# Mutating an antibody Fv against the strand surface of Hfq

The binder covered a surface of β-strands on Hfq, an RNA-binding protein from Alphaproteobacteria. Exposed hydrophobic side chains lay there among arginines and backbone groups available for hydrogen bonding. All structures and effects on binding here came from a prediction model, so they are presumably reasonable guesses, but none was measured.

Target sequence: MDSHNVQDVFLSHLHTKRTPVTVFLMNGIRLLGTIDSFDKFSLVLRRDRHSQIVYKHTISTIVPLTVVQLFERQGSPQQGRTLSLRS

Starting Fv: VH: QVQLQESGPGLVKPSETLSVTCTVSGGSISSGLVDWGWIRQPPGKGLEWIGSIFNIVNPTYNPSLKSRVTISVDTSKNQFSLKLSSVTAADTAVYYCARGQWEDSDYPFIIEDSGFAHWGQGTLVTVSS VL: DIQMTQSPSTLSASVGDSVTITCRASQSVSNNLAWYQQKPGKAPKLLIYKASTLQSGVPSRFSGSGSGTEFTLTISSLQPDDFATYYCQQLYGYTYTFGQGTKLEIK

Structure prediction before any mutation:
Amino acid sequence: MDSHNVQDVFLSHLHTKRTPVTVFLMNGIRLLGTIDSFDKFSLVLRRDRHSQIVYKHTISTIVPLTVVQLFERQGSPQQGRTLSLRS
Amino acid sequence: QVQLQESGPGLVKPSETLSVTCTVSGGSISSGLVDWGWIRQPPGKGLEWIGSIFNIVNPTYNPSLKSRVTISVDTSKNQFSLKLSSVTAADTAVYYCARGQWEDSDYPFIIEDSGFAHWGQGTLVTVSS
Amino acid sequence: DIQMTQSPSTLSASVGDSVTITCRASQSVSNNLAWYQQKPGKAPKLLIYKASTLQSGVPSRFSGSGSGTEFTLTISSLQPDDFATYYCQQLYGYTYTFGQGTKLEIK
């Protein structure tokens, strides 16, 4: 798979850091949890002791609850490689 | 208790950009699960949702306005702002900022907006030559 | 885009009456509907959210019902303070939509 796949980079960071996310579905339903796992077609969302599969084609947007910086940005040297956690 | 106050220009010329800022006090703008919204009301008319920014990172906009609207956040000043470009007389309105909190639903994982429970007093912006 | 239609546009009633205002959505919004009260020169005040949940501090004579596409706000035993304009708002999708408002006037 292409290493420039923005989706895979984004999901991998969220999964690895266990960042809480809001998942906006195409029908306007909003889910809160962490990404426990994912593959080509789906992700598993976890909250407390519950897990739910969510199919990617039903997702409009995934919004982290903290700032996520996946790539180094112009004018913000070195900080672009680390996630900033804020509540 | 969280309080919101709008500050705006009062008068804007046609074709220019309208800018209104909401100052939040009594709580942090960076609190998660909060929707910061802009709503306007032309004199004598109903309410129109302009847009909101969820958790200070995810803006959504009224489709009829989205080509002209931007909502931004300045966490250092505990403020969020509205910019509306290319204004006309139809953009004359009282502009309100508002805060809505999202709550858990009866279903696991699902969160719901509990409506806008906190509002500023509103600021009139008139678009006139 | 979800359209919200309120009826009636204007409603006349007396203190002590019970009144009902309806709001209809162009497609299902589940229970994601709020009701607001607004008096002239003031910001709107949230009354009800999730179709039927009463906001803290709101008198129990206000109640909401409905789901899907049809919703009602009922005000029992009207008080002088209740004469105002009422708005519904859907909060289901990405975009929120207000109804056009219902003005409740003293008869």

HC and LC mark the antibody's heavy and light chains, each numbered sequentially, and residues without either label belong to Hfq. At the start, CDR-H3 paired its backbone with Arg30 and Leu32 and reached across to Arg47 and Gln52. CDR-H2 covered Thr22, Phe24 and Val63, while CDR-L3 met Phe24 and Arg30. Each step was built on the running best and compared with it.

## Step 1: HC Pro108Asp + LC Gly93Glu

HC Pro108 grazed Gln52, and the backbone of LC Gly93 hydrogen-bonded to Arg30. Predicted affinity fell sharply, and the starting design stayed. The model could not place the variant reliably. Proline restricts a backbone and glycine allows unusual turns, so either replacement may have disturbed a loop's shape.

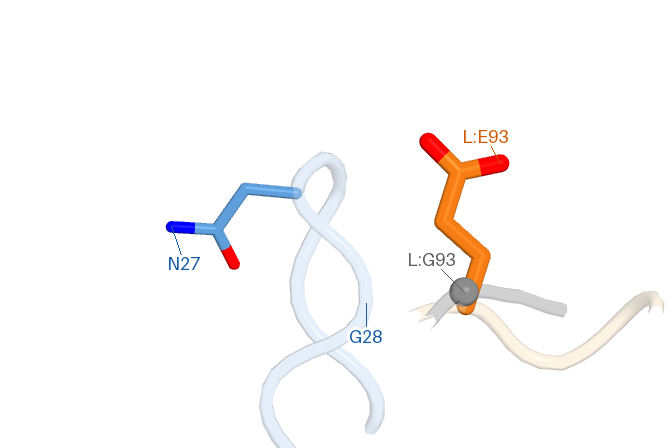
LC Gly93Glu is overlaid on the earlier pose near Asn27 and Gly28, with the old side chain gray, the new one orange and target residues blue. Throughout, dashed lines are the polar contacts of just the one model drawn; the text counts only contacts that most of the models share.

## Step 2: HC Trp102Tyr

In CDR-H3, HC Trp102 lay against Phe24 and Arg30. With tyrosine, predicted affinity rose, making this the running best. The smaller ring gave up Phe24 but stayed against Arg30 and added a hydrogen bond to it. An aromatic ring with a hydroxyl probably suited arginine, which offers both a flat face and hydrogen-bond donors.

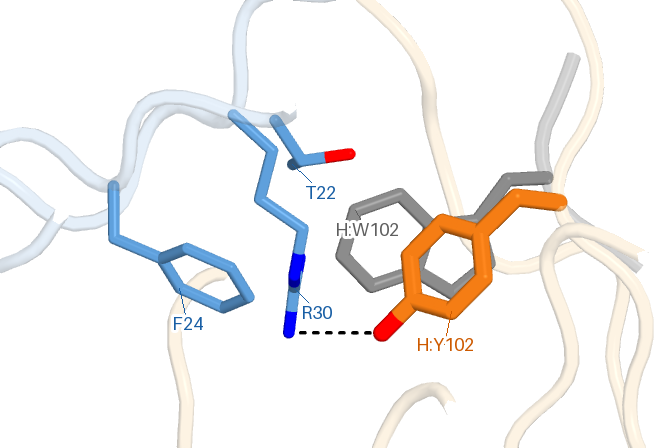
HC Trp102Tyr is shown with Thr22, Phe24 and Arg30.

## Step 3: HC Ile56Pro + HC Asn58Lys + HC Gln101Asp

Of the old residues, only HC Asn58 had a steady contact, with Val63. The combination raised predicted affinity, and all three mutations were carried forward.

HC Lys58 stretched along Phe24, Thr61 and Val63 and hydrogen-bonded to Thr61, while HC Val57 regained contact with Val63. The other two positions still made no lasting contact. Lysine's long hydrocarbon stem and polar tip offered a plausible explanation, though it was not tested alone.

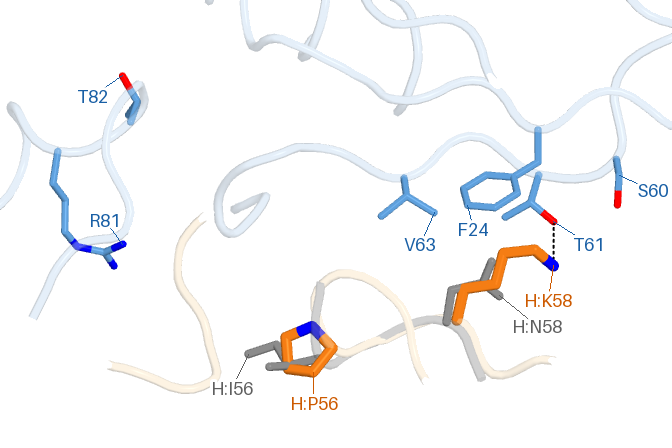
HC Asn58Lys and HC Ile56Pro appear with Phe24, Ser60, Thr61 and Val63.

## Step 4: HC Lys58Thr + LC Tyr94Ser

HC Lys58 held the contacts just described. LC Tyr94 by now rested on Phe24, Leu25, Gly28 and Arg30 and hydrogen-bonded to the backbone of Leu25 and Ile29. Predicted affinity dropped steeply, so neither mutation was kept. HC Thr58 only brushed Thr61, and LC Ser94 hardly reached Gly28 and Arg30. Both were probably too short to cover Phe24.

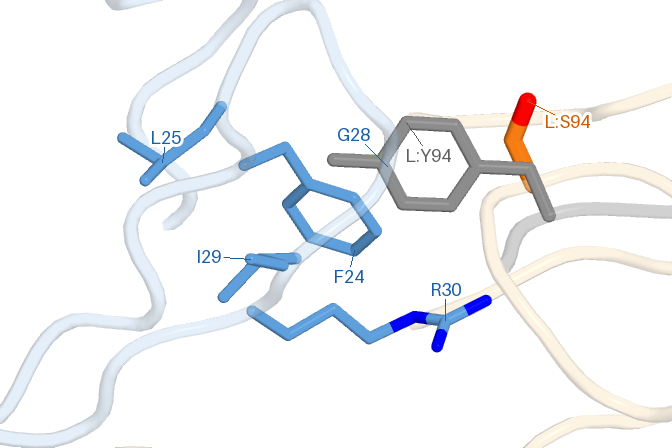
LC Tyr94Ser is drawn beside Phe24, Leu25, Gly28, Ile29 and Arg30.

## Step 5: HC Tyr102Phe + LC Tyr94Pro + LC Tyr96Leu

HC Tyr102 and LC Tyr96 hydrogen-bonded to Arg30, and LC Tyr94 covered the Phe24 patch. The result was a large fall in predicted affinity, and the variant was dropped.

HC Phe102 still leaned on Arg30, but without a hydrogen bond. LC Pro94 only skimmed Asn27 and Gly28, and LC Leu96 lost contact. Hydrogen bonds from HC Lys58 and LC Gly93 also disappeared, although HC Asn55 picked up Val63 and Pro64. The combined loss of packing and polar contacts likely outweighed that gain.

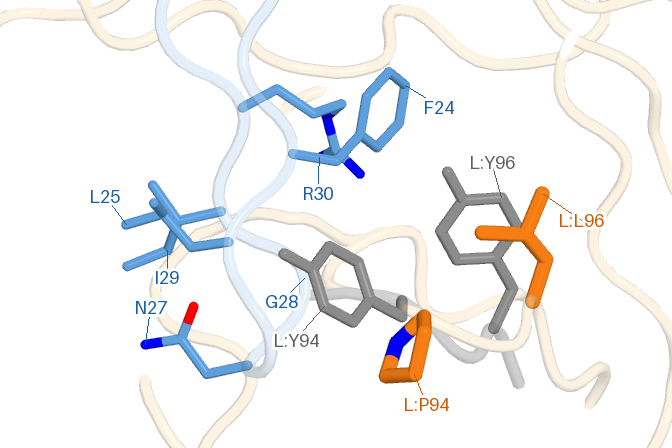
LC Tyr94Pro and LC Tyr96Leu are shown with Phe24, Leu25 and the stretch from Asn27 to Arg30.

## Step 6: HC Tyr107Asp + HC Asp113Pro

Neither of these CDR-H3 residues touched Hfq consistently. Predicted affinity rose, and the pair joined the running best. HC Asp107 stayed clear of the target, HC Pro113 grazed Arg30, and HC Val57 lost Val63, so the contacts did not explain the gain. Proline may have stiffened the loop in a useful shape.

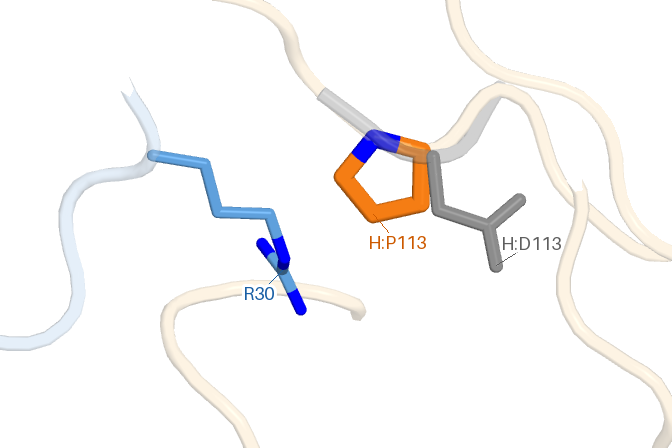
HC Asp113Pro is shown near Arg30.

## Step 7: HC Tyr102Gln + HC Asp104Trp + HC Phe109Tyr

HC Tyr102 engaged Arg30, and HC Asp104 formed a salt bridge with Arg47. HC Phe109 nestled among Leu31, Leu45, Arg46, Arg47, His50, Ser51 and Gln52, pairing its backbone with Leu32. Predicted affinity fell a long way, leaving the step 6 design in place.

HC Gln102 kept a hydrogen bond but no packing, and HC Trp104 traded the salt bridge for packing on Leu32 and Arg47. HC Tyr109 bonded to the backbone of His50 and Ser51 but left Leu31 and Leu45. Any of these losses could have mattered, and a new salt bridge from HC Asp35 to Arg30 did not make up for them.

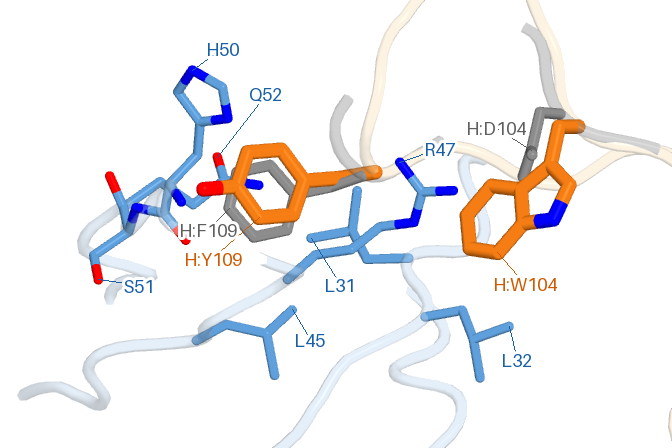
HC Phe109Tyr and HC Asp104Trp appear with Leu31, Leu32, Leu45, Arg47 and His50 to Gln52.

## Step 8: LC Tyr94Trp

LC Tyr94 lay on Phe24, Leu25, Gly28 and Arg30, with hydrogen bonds to the target backbone. Predicted affinity held about level, and tyrosine was retained. Tryptophan kept Phe24 and Gly28, reached Met26, Asn27 and Ser60, and hydrogen-bonded to the Met26 backbone. Either large aromatic with a hydrogen-bond donor seemed able to serve here.

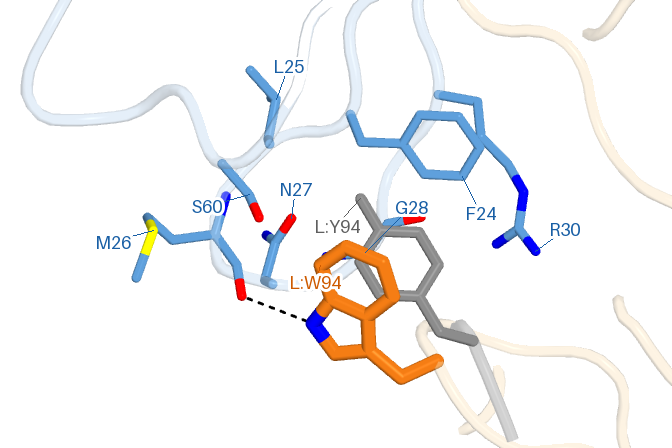
LC Tyr94Trp is drawn with Phe24 to Gly28, Arg30 and Ser60.

## Step 9: HC Phe54Asn + HC Ile110Tyr + HC Pro113Gln

HC Phe54 covered Thr22, Phe24 and Val63, HC Ile110 sat on Ile29, and HC Pro113 lightly touched Arg30. Predicted affinity fell, and the set was discarded.

HC Asn54 retained only Phe24, and HC Lys58 lost Val63, which HC Asn55 picked up. HC Tyr110 added Leu31, while HC Gln113 remained marginal. Poorer coverage of the hydrophobic patch was a likely cost, though losing the proline may have contributed.

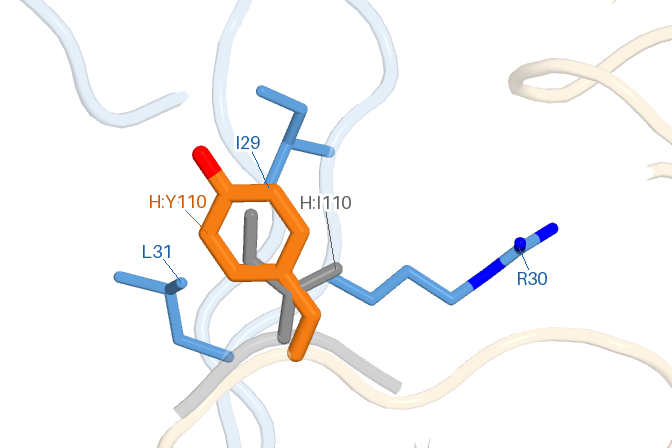
HC Ile110Tyr is shown against Ile29, Arg30 and Leu31.

## Step 10: HC Pro56Ile + HC Ser105Ala

HC Pro56 brushed Val63 and Pro64, and HC Ser105 had no regular partner. There was little change in predicted affinity, so the running best stood. Neither new residue made steady contact, suggesting that the proline had contributed little to the gain in step 3.

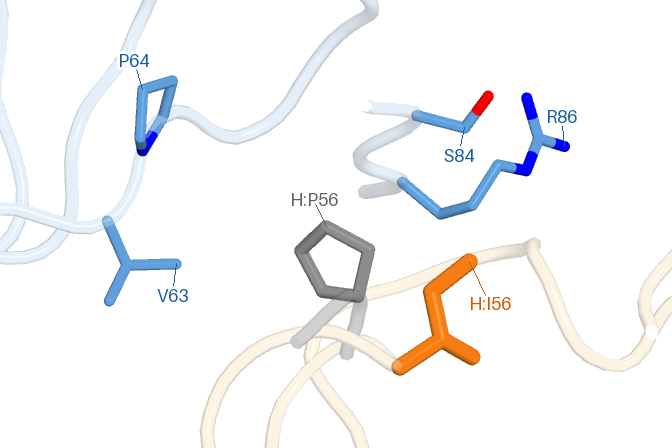
HC Pro56Ile appears with Val63, Pro64, Ser84 and Arg86.

## Step 11: HC Glu103Lys

HC Glu103 made no persistent contact with Hfq. Reversing its charge left predicted affinity essentially unchanged, and the mutation was not adopted. Lysine also stayed off the target, probably too far away for its charge to matter.

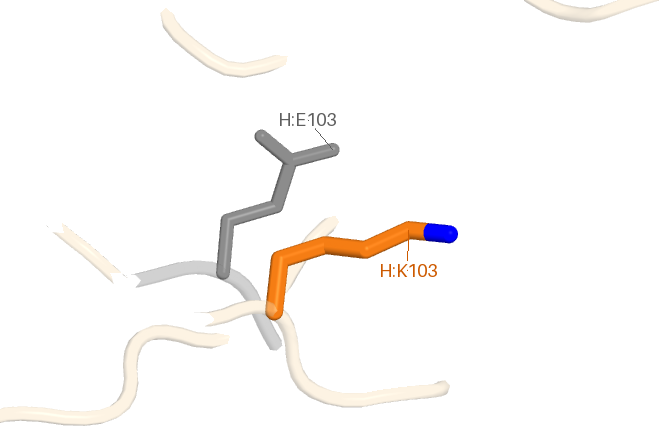
HC Glu103Lys is shown with no target residue close enough to draw.

## Step 12: HC Tyr102Asn + HC Phe109His

HC Tyr102 packed against and bonded to Arg30, while HC Phe109 filled the pocket between Leu31 and Gln52. Predicted affinity plunged, and both aromatics were retained.

HC Asn102 preserved only the hydrogen bond. HC His109 kept much of the packing and added hydrogen bonds to Gln52 and the backbone of Leu45, Arg47 and His50. HC Asp35 again formed a salt bridge with Arg30. Buried polar groups must shed water, which may explain why the extra bonds did not repay the loss of hydrophobic rings.

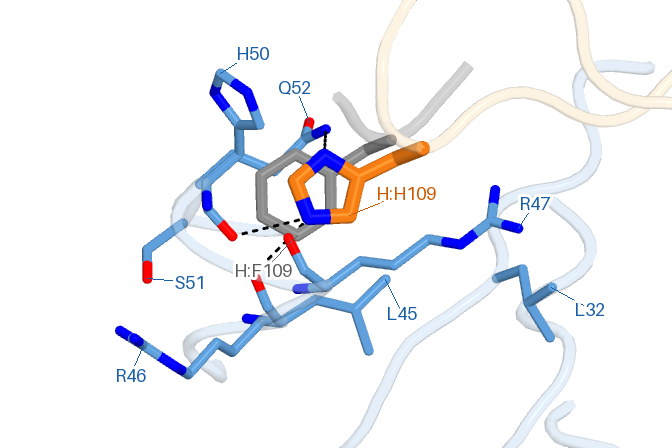
HC Phe109His is drawn with Leu32, Leu45 to Arg47 and His50 to Gln52.

## Step 13: HC Phe109Trp + HC Ile111Val

HC Phe109 occupied its pocket, and HC Ile111 packed on Arg30 and Leu32 while pairing backbones with Arg30. This variant was set aside after a steep fall in predicted affinity. HC Val111 reproduced the old contacts, but HC Trp109 lost Leu31, Leu45 and Arg46, and HC Leu33 came off Leu32. The larger ring may not have seated as deeply.

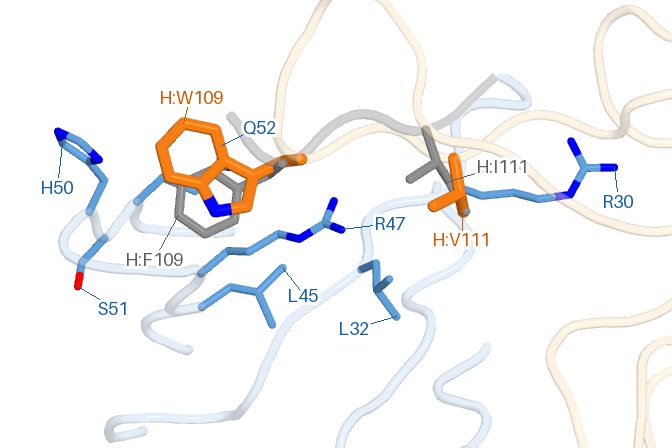
HC Phe109Trp and HC Ile111Val appear with Arg30, Leu32, Leu45, Arg47 and His50 to Gln52.

## Step 14: HC Phe54Lys + HC Phe109Val

HC Phe54 lay over Thr22, Phe24 and Val63, and HC Phe109 sat in the pocket by Leu31 and Leu45. Predicted affinity fell heavily, and the pair was rejected. No dependable pose emerged, perhaps because two separate hydrophobic anchors had been weakened at once.

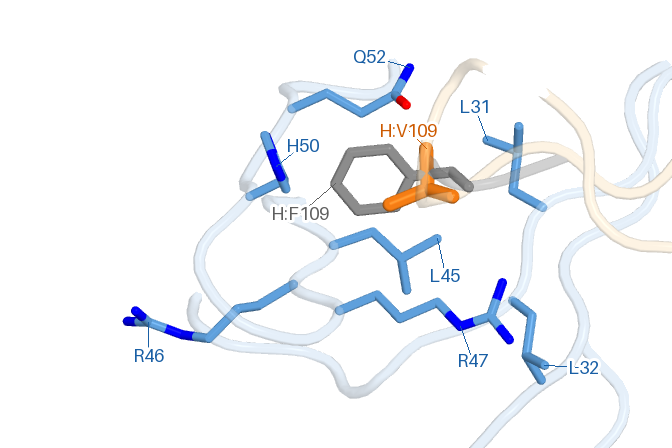
HC Phe109Val is shown with Leu31, Leu32, Leu45 to Arg47, His50 and Gln52.

## Step 15: LC Tyr96Ser

LC Tyr96 hydrogen-bonded to Arg30. Predicted affinity stayed about the same, as did the running best. Serine made no steady contact, so that bond appeared dispensable, possibly because Arg30 had other partners. This hinted that the fall in step 5 owed more to the other two mutations.

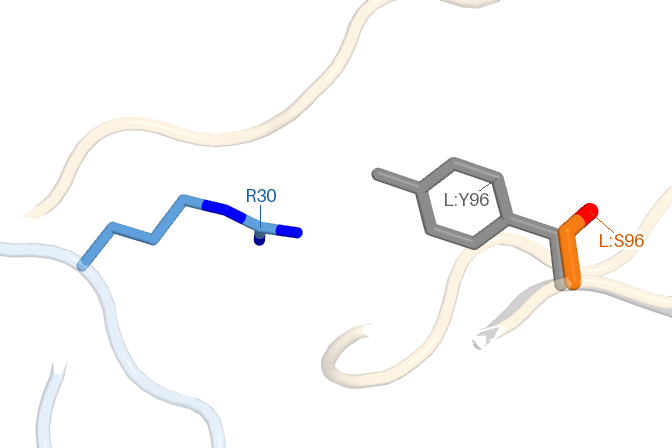
LC Tyr96Ser is drawn near Arg30.

## Step 16: HC Asp104Gly + HC Phe109Tyr + HC Pro113Tyr

HC Asp104 paired with Arg47, HC Phe109 filled its pocket, and HC Pro113 just reached Arg30. A large drop in predicted affinity followed, and nothing was carried forward.

HC Gly104 and HC Tyr113 had no steady contacts, and HC Lys58 lost its bond to Thr61. This time HC Tyr109 kept all the pocket contacts and added hydrogen bonds to the target backbone. The cost could therefore have come from the missing salt bridge, a looser loop or a buried hydroxyl.

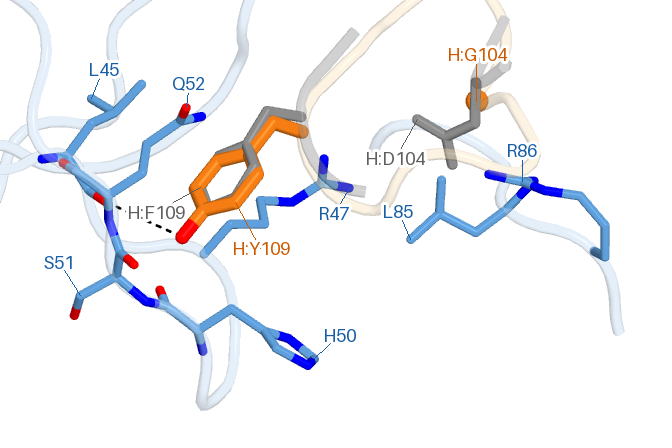
HC Phe109Tyr and HC Asp104Gly appear with Leu45, Arg47 and His50 to Gln52, with the old binder overlaid on the new pose.

## Step 17: HC Tyr102Trp + HC Phe109Arg

HC Tyr102 lay against Arg30 with a hydrogen bond, and HC Phe109 reached in to Leu31 and Leu45. Predicted affinity fell sharply, so the running best was unchanged.

The pose shifted, and HC Trp102 returned to Phe24 and Arg30 without the hydrogen bond, undoing step 2. HC Arg109 kept its backbone pairing but packed only on His50 and Gln52. A positive charge probably fitted poorly among leucines and beside Arg46 and Arg47.

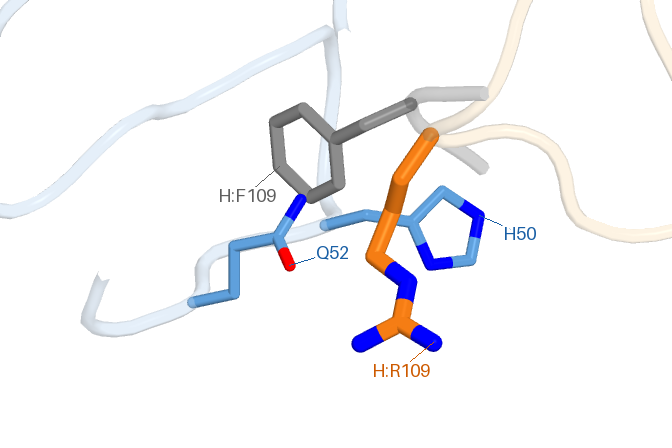
HC Phe109Arg is shown with His50 and Gln52, with the old binder overlaid on the new pose.

## The final design and what Hfq wants

The best design overall came from step 6 and carried HC Ile56Pro + HC Asn58Lys + HC Gln101Asp + HC Trp102Tyr + HC Tyr107Asp + HC Asp113Pro. Its predicted affinity was far above that of the start, and its interface was modelled with confidence.

Final Fv: VH: QVQLQESGPGLVKPSETLSVTCTVSGGSISSGLVDWGWIRQPPGKGLEWIGSIFNPVKPTYNPSLKSRVTISVDTSKNQFSLKLSSVTAADTAVYYCARGDYEDSDDPFIIEPSGFAHWGQGTLVTVSS VL: DIQMTQSPSTLSASVGDSVTITCRASQSVSNNLAWYQQKPGKAPKLLIYKASTLQSGVPSRFSGSGSGTEFTLTISSLQPDDFATYYCQQLYGYTYTFGQGTKLEIK

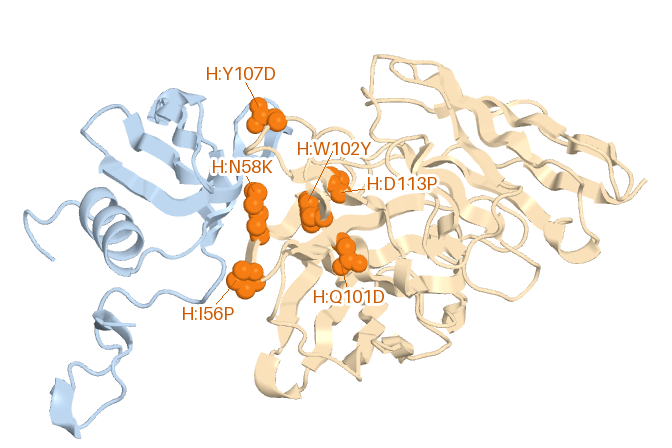
The final complex is shown with Hfq pale blue, the Fv pale orange and side chains that differ from the start as orange spheres.

The predictions favored a CDR-H3 whose backbone paired with Arg30 and Leu32, with HC Phe109 in the pocket by Leu31 and Leu45. Every variant replacing that phenylalanine lost much predicted affinity, although each carried other mutations too. At Arg30, HC Tyr102 gave the only gain isolated to one mutation, apparently by combining a ring with a hydrogen bond. The better designs also kept acidic HC Asp104 opposite Arg47.

Around Phe24 and Val63, the model preferred broad coverage from aromatic HC Phe54, long HC Lys58 and tyrosine or tryptophan at LC 94. HC 56, HC 103, HC 105 and LC 96 tolerated the changes made in otherwise neutral variants. The predictions argued against shrinking the side chains over Phe24, trading hydrophobic packing for extra polar contacts, and putting acids at HC Pro108 and LC Gly93 together.